Target, a lipid/polyisoprenoid-binding YceI-like domain-containing protein from Bacteroidota: MNNKILRSYFILIIAPLFFSCRGAVKDENQKNASVSAVTAGQKYIIDTKESVVTWEGSMLFGFDEQHIGYVYMSNGGLFIEKDQLVGGAVEIDMRTIEYKDKETKNSPVHHLKSPDFFDVEKFPISTFVITGVESVVNQNLKVTGKLTIKGVTNTITFPAKMEVKDGIVTANGKVMIDRTKWGIRYRSGKFYENLADQTVSDDIDLLMKIVAKK

Starting nanobody: QVQLQESGGGLVQAGGSLRLSCTTSGFASRRRPYSWFRQAPGEEREFVGAIRGRGATTDYADSVEGRFTISRDNAKNTFYLQMNSLKTEDTAVYYCARQFLSLSRGRDDFDYDVWGQGTQVTVSS

A model of the two together, with the target as the first chain:
């Protein structure tokens, strides 16, 4: 499937999204749905001072060792129609990665920014672009979108909770990602055998707190 | 994958006591809060109490403080809810849950990522 297909399939690296995988009819429907989700609603601007992504990583051996920190958005917006999220995109400034524990001498921040991990000098910006939103009850949503980290894009789906009040959107989202899907293989038990208690979990928990204003 | 299983529910007379257990499978973080929630018929699920860290910090809803005690036994991967001086208003399905991140209060059910199936507690007058 080497693709010489003129369309986006030639750019499979950019869009390993599903629009290239199936029967023609279903591919067309998926593409149309994605485009429709982007074009509606009133734009609310991400407040980069009140918005934050909290991350948590851990080791796999017998004692939990939690590493918790933050990273901040540099830009973005949400599209809201009739108090419903219909689309949006954010840019995350990977240079802002920081660690919660200020007393440690062994902060992981320098390492997280290095080529072994996020390679922030080469890839200073991560992005998330909403491609679909399903409303659930009680202000709960299911958000689907394309997350680009370290130049690699994958589709993720995660639960969120949102409120629109007085021209302000507040939202919380939570997702666990497998860092190896973005090519971050440092001490991954999937890729290296002699790690033992040096194994670093492939899972990263992300809690997004978003504030956006008209 | 962490899984949670409640047990110990049942029928008890008002003023009585009951102890619920929540057994975890898989690795459980010592630093993540674990909590009990309950849901009475026709009501929203409500926070009962939480235990954080290695068991040093507990937090309780006003309606149960002084009557309910949460504890954990890390060697058995088990969390307990000791319920004393039970009232008919305590009748509910009780759930144990693990908080998604170990940052703060965690009284909203959205803050939790792993839930047990629930166990029924019925307090008769």
């Amino acid at each position: 499937m080497n693709n010489k297909i003129l369309r986006s399939y030639f750019i499979l690296i950019i869009a390993p999204l599903f629009f290239s995988c199936r029967g023609a009819v279903k591919d067309e429907n998926q593409k149309n749905a994605s485009v429709s989700a982007v074009t509606a609603g009133q734009k609310y601007i991400i407040d980069t001072k009140e918005s934050v992504v909290t991350w948590e990583g851990s080791m796999l051996f017998g004692f939990d060792e939690q590493h918790i920190g933050y990273v901040y958005m540099s830009n973005g917006g949400l599209f809201i129609e009739k108090d419903q999220l219909v689309g949006g995109a954010v840019e995350i400034d990977m240079r802002t990665i920081e660690y919660k524990d200020k007393e440690t001498k062994n902060s992981p921040v320098h390492h997280l920014k290095s080529p072994d991990f996020f390679d922030v000098e080469k890839f200073p910006i991560s992005t998330f672009v909403i491609t679909g939103v399903e409303s659930v009850v009680n202000q709960n949503l299911k958000v689907t979108g394309k997350l680009t980290i370290k130049g690699v894009t994958n589709t993720i789906t995660f639960p969120a909770k949102m409120e629109v009040k007085d021209g302000i959107v507040t939202a919380n989202g939570k997702v666990m990602i497998d860092r190896t899907k973005w090519g971050i293989r440092y001490r991954s038990g999937k890729f290296y055998e002699n790690l033992a208690d040096q194994t670093v979990s492939d899972d990263i928990d992300l809690l997004m707190k978003i504030v956006a204003k008209k | 994958q962490v899984q949670l299983q409640e047990s110990g529910g049942g029928l008890v007379q008002a003023g009585g006591s009951l102890r619920l257990s929540c057994t975890t499978s898989g690795f459980a973080s010592r630093r993540r809060p674990y909590s009990w929630f309950r849901q009475a018929p026709g009501e929203e699920r409500e926070f009962v109490g939480a235990i954080r860290g290695r068991g040093a910090t507990t937090d309780y809803a006003d309606s149960v403080e002084g009557r309910f005690t949460i504890s954990r036994d890390n060697a058995k991967n088990t969390f307990y809810l000791q319920m004393n001086s039970l009232k008919t208003e305590d009748t509910a399905v009780y759930y144990c849950a693990r908080q998604f991140l170990s940052l703060s209060r965690g009284r909203d059910d959205f803050d939790y990522d792993v839930w047990g199936q629930g166990t029924q507690v019925t307090v008769s007058s």

The site lies mostly on the target's strands, and the binder reaches it chiefly through CDR3, with help from CDR1. Numbering is sequential along each chain. All structures and binding outcomes here are predicted rather than measured.

## Round 1

Problem: What does F100->V + S102->I do in the binder's CDR3?

Solution: The predicted effect is negative, and no reliable pose emerges. The incumbent, the best design so far, rests F100 against target K174, V175, D205 and L206, and hydrogen-bonds S102 to target Q66. Valine's shorter reach or the missing hydroxyl could be responsible.

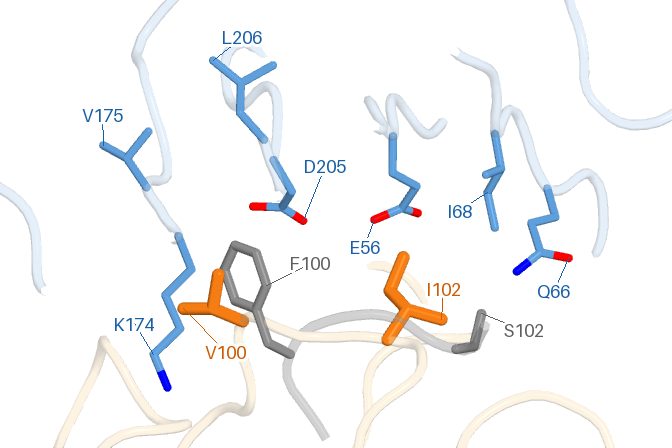
F100->V + S102->I, old side chains gray and new orange, with target residues including Q66, K174 and D205 blue. Each close-up shows one of several predicted models, with close polar atoms joined by dashes; some don't hold up in repeat predictions, and the text doesn't count them.

## Round 2

Problem: How does R30->F + F100->Y fare, in CDR1 and CDR3?

Solution: It brings a predicted loss, with no dependable pose. The incumbent's R30 makes a backbone hydrogen bond to target D64. Phenylalanine may disturb that loop, or tyrosine's hydroxyl may fit poorly at 100.

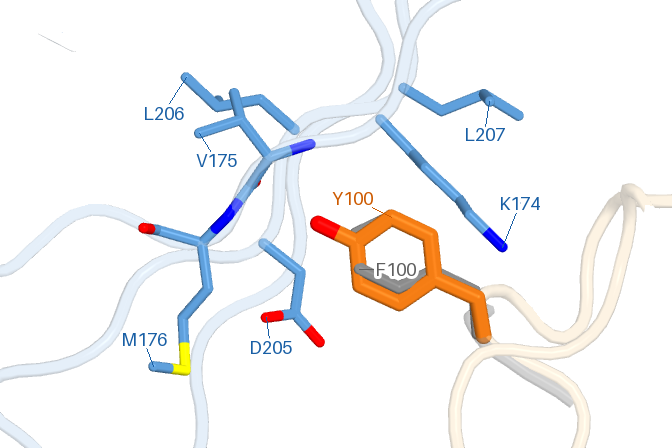
F100->Y laid onto the earlier pose, near target K174, V175 and D205.

## Round 3

Problem: What follows from F27->Y + S102->T, in CDR1 and CDR3?

Solution: A predicted loss follows, and placement becomes uncertain. Binder F27 only grazes target L60, whereas S102 bonds to target Q66. Threonine keeps the hydroxyl but adds a methyl that might crowd it, though neither replacement is tested alone.

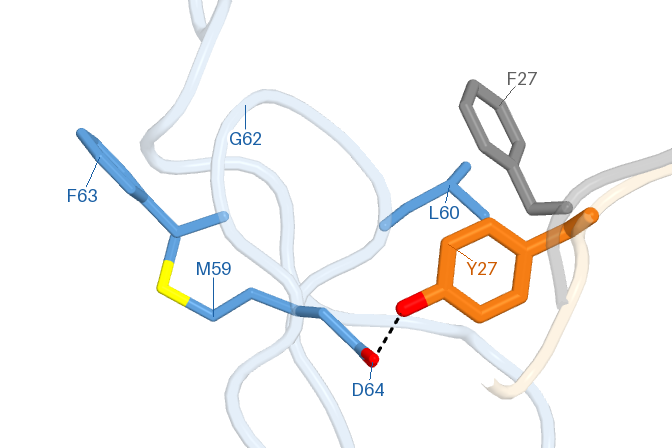
F27->Y near target L60, F63 and D64.

## Round 4

Problem: How does R31->N + F100->M compare, in the same loops?

Solution: The effect is predicted to be negative, without a trustworthy pose. Asparagine may be too short to lean on target Q66 as R31 does, and methionine lacks F100's rigid ring.

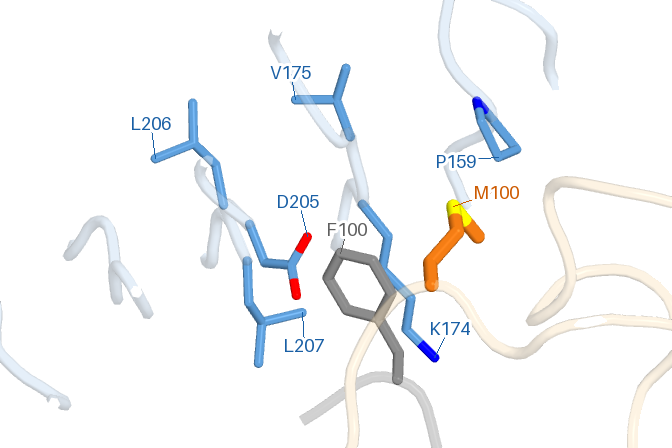
F100->M near target K174, V175 and D205.

## Round 5

Problem: What happens with F100->L + Y112->R in CDR3?

Solution: This pair gives a predicted loss and an unresolved pose. Binder Y112 makes a backbone hydrogen bond to target K174. Arginine might be repelled by that lysine, or leucine might cover the strands less well than phenylalanine.

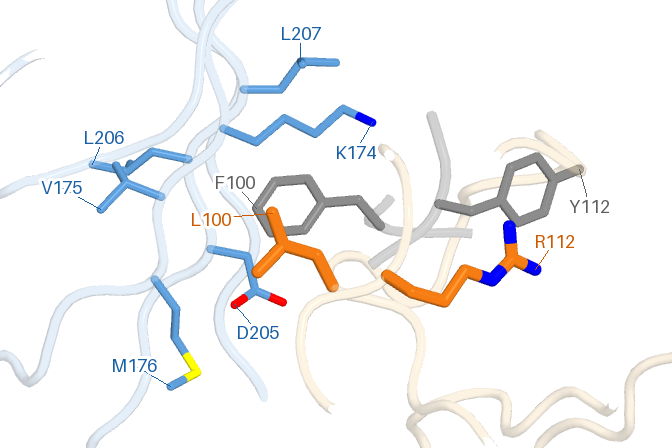
F100->L + Y112->R near target K174, M176 and D205.

## Round 6

Problem: What does A28->T + G53->W do, in CDR1 and CDR2?

Solution: The predicted effect is positive, and both replacements carry forward. Neither position holds a steady target contact before or after, so the benefit is presumably indirect. The pose shifts: binder L103 gains a backbone hydrogen bond to target E56 and packing against target Q66 and H67. Binder R31 and S102 lose target Q66, and F100 loses target L206.

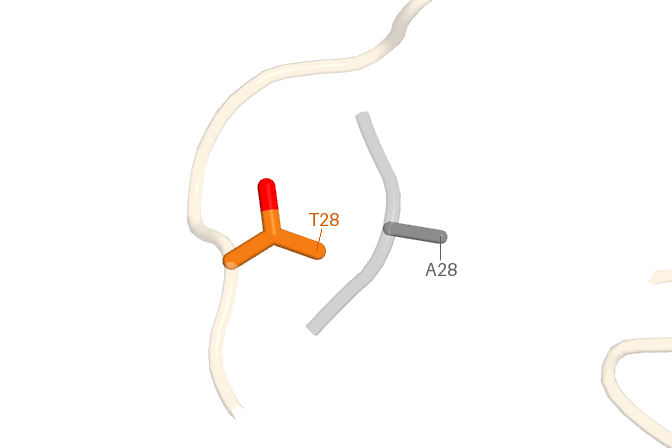
A28->T with the old binder laid onto the new pose and no target residue close enough to draw.

## Round 7

Problem: How does S29->D + D111->L fare, in CDR1 and CDR3?

Solution: The result is a predicted loss. Position 29 gives up a faint contact with target D64, while L111 settles against target L207, which aspartate only brushes. The contacts lost in round 6 return, but binder L101 leaves target D205 and L103 leaves target H67, suggesting a partial reversal of that shift.

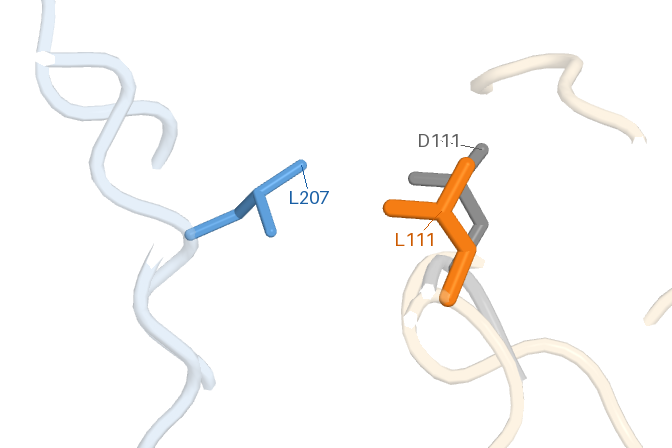
D111->L beside target L207.

## Round 8

Problem: What comes of R32->K + D109->E, in CDR1 and CDR3?

Solution: The predicted effect is neutral, so the incumbent stays. Both charges are conserved. Lysine keeps the salt bridge to target D205, and position 109 loses only marginal contacts with target K161 and K174.

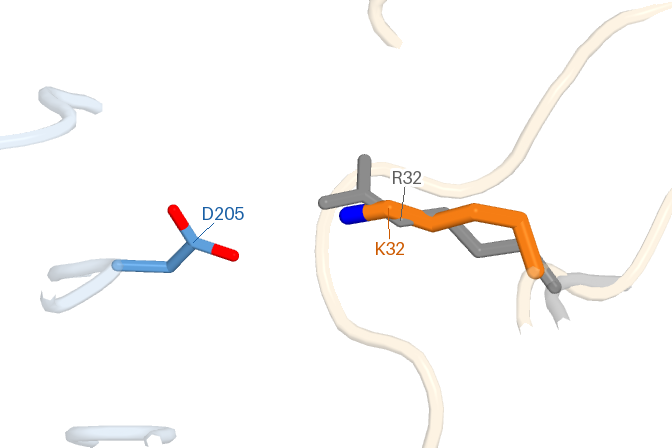
R32->K beside target D205.

## Round 9

Problem: What about R32->K + S104->Y, in the same loops?

Solution: A predicted gain makes this the incumbent. Binder S104 only skims target I68, whereas tyrosine lies against target L207, a suitable nonpolar partner for a ring. K32 now hardly reaches target D205, but S102 regains its bond to target Q66 and D111 forms a salt bridge with target K209. Round 8 points toward tyrosine as the cause, without isolating it.

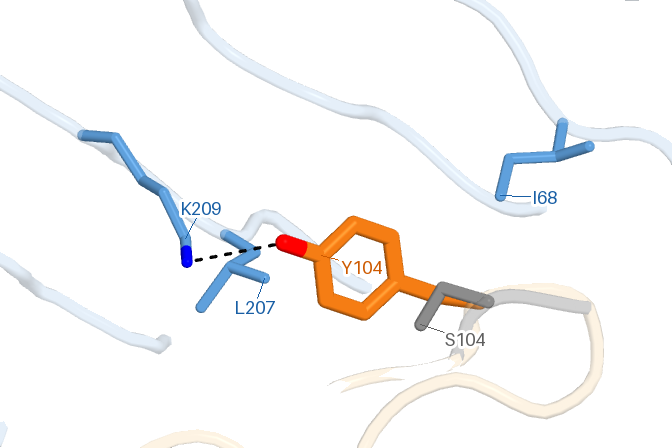
S104->Y near target I68, L207 and K209.

## Round 10

Problem: What does D111->E alone do in CDR3?

Solution: Its predicted effect is negative. The salt bridge to target K209 disappears although the charge remains, suggesting that length matters. Binder L101 loses target E56 and D205, and L103 loses its backbone bond to target E56. New packing by binder F27, L103 and R105 apparently cannot compensate.

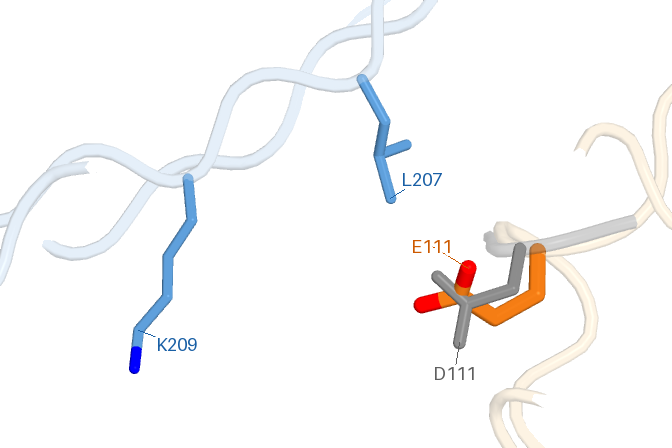
D111->E near target L207 and K209.

## Round 11

Problem: How does F100->M + L103->K compare, within CDR3?

Solution: The predicted loss is large. M100 keeps phenylalanine's partners. K103 adds hydrogen bonds with target K100 and Q66 but leaves target H67, and binder D111's salt bridge breaks. Partly burying a charge in leucine's place may be costly, though methionine could contribute too.

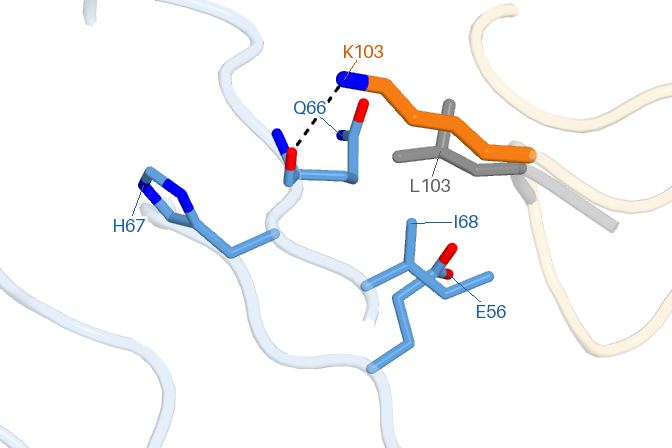
L103->K near target E56, Q66, H67 and I68.

## Round 12

Problem: What follows from F110->D in CDR3?

Solution: The predicted effect is strongly negative, with no credible pose. Binder F110 covers target P159, A160, K161, N172, G173 and K174, and makes a backbone bond to the last. Despite its lysines, this patch seems to prefer a broad nonpolar surface to a small acid.

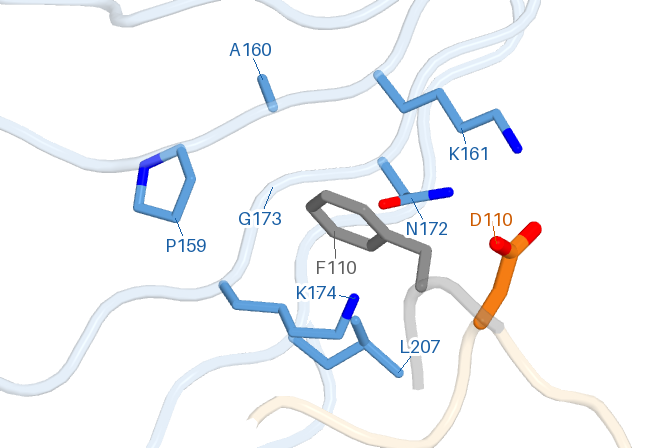
F110->D near target P159, K161, N172 and K174.

## Round 13

Problem: What follows from G106->S in CDR3?

Solution: It yields a predicted gain, and serine is kept. Neither residue contacts the target steadily, and binder D109 loses a salt bridge with target K161, so the contacts do not explain the result. Serine may restrict the loop's flexibility.

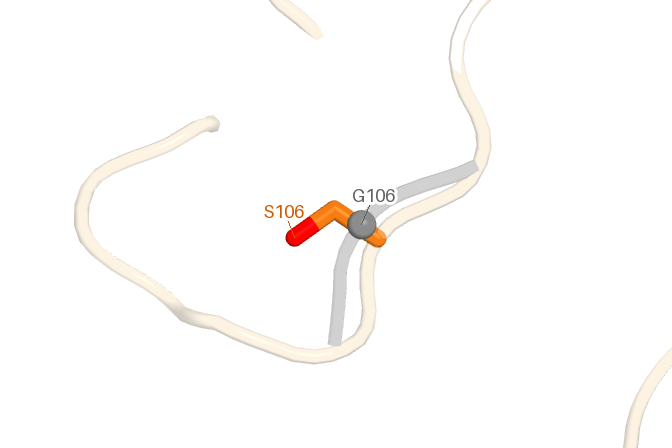
G106->S, with no target residue close enough to draw.

## Round 14

Problem: How does S102->Y + Y104->V fare in CDR3?

Solution: A large predicted loss results. Y102 keeps the backbone bond to target E56, but trades serine's side-chain bonds with target E56 and Q66 for packing against Q66. V104 meets target I68 instead of L207. Either the lost bonds or the lost ring contact could matter.

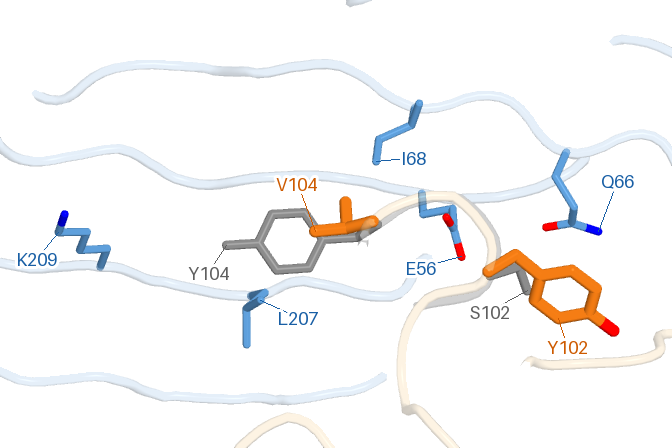
S102->Y + Y104->V near target E56, Q66, I68 and L207.

## Round 15

Problem: What happens with F110->I + Y112->W in CDR3?

Solution: The predicted effect is sharply negative, leaving the pose in doubt. Both original residues make backbone bonds to target K174. Branched isoleucine may not cover F110's broad patch, or bulky tryptophan may displace the backbone.

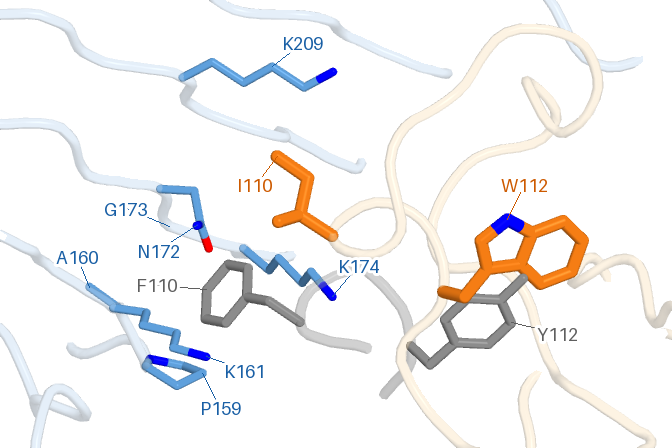
F110->I + Y112->W near target P159, K161 and K174.

## Round 16

Problem: What does K32->R + F100->I do, in CDR1 and CDR3?

Solution: It produces a large predicted loss and no settled pose. In the incumbent, K32 forms a salt bridge with target D205, while F100 rests on target K174, V175 and D205. Arginine makes that bridge in earlier designs, so losing the ring is the likelier cause.

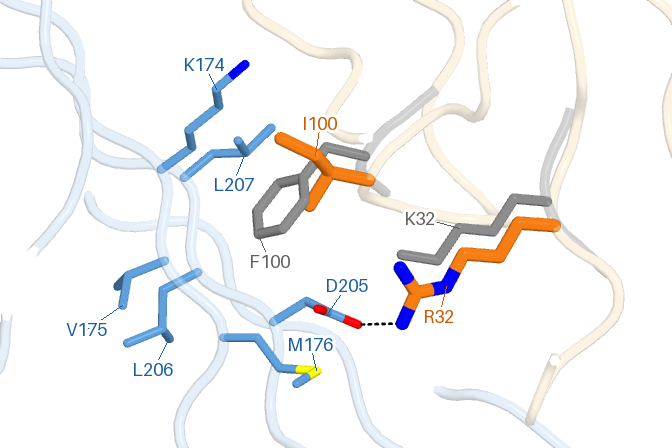
K32->R + F100->I near target K174, V175 and D205.

## The resulting design

The best design comes from round 13 and carries A28->T + R32->K + G53->W + S104->Y + G106->S, a large predicted gain over the start.

Its sequence: QVQLQESGGGLVQAGGSLRLSCTTSGFTSRRKPYSWFRQAPGEEREFVGAIRWRGATTDYADSVEGRFTISRDNAKNTFYLQMNSLKTEDTAVYYCARQFLSLYRSRDDFDYDVWGQGTQVTVSS

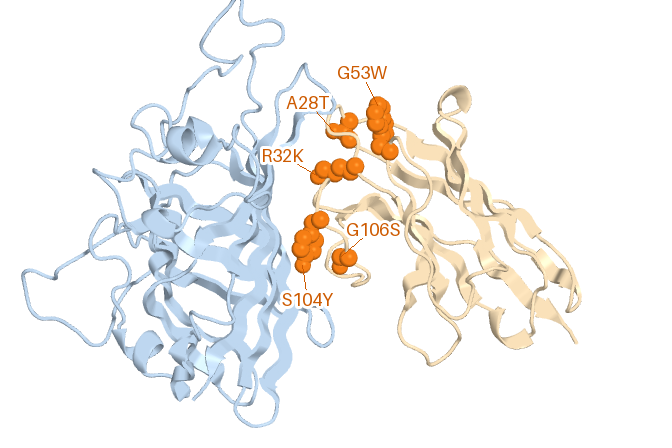
The final complex, target pale blue and binder pale orange, with side chains that differ from the start as orange spheres.

The predictions favor an interface carried by CDR3, with phenylalanines at 100 and 110 lying on the strands around target K174. Nonpolar packing continues with binder L101 and Y104 on target L207, and L103 on target Q66, H67 and I68. The favored polar partners are a small serine at 102 for target E56 and Q66, aspartate at 111 for target K209, and a positive residue at 32 for target D205. Backbone bonds tie binder 102 and 103 to target E56, and binder 110 and 112 to target K174. Binder T28 with W53, and S106, appear to help indirectly.

The predictions disfavor aspartate at 110 and glutamate at 111, each tested alone. Every variant replacing F100, S102, L103 or Y112 also shows a predicted loss, although always alongside a second replacement, so keeping those residues is the cautious choice.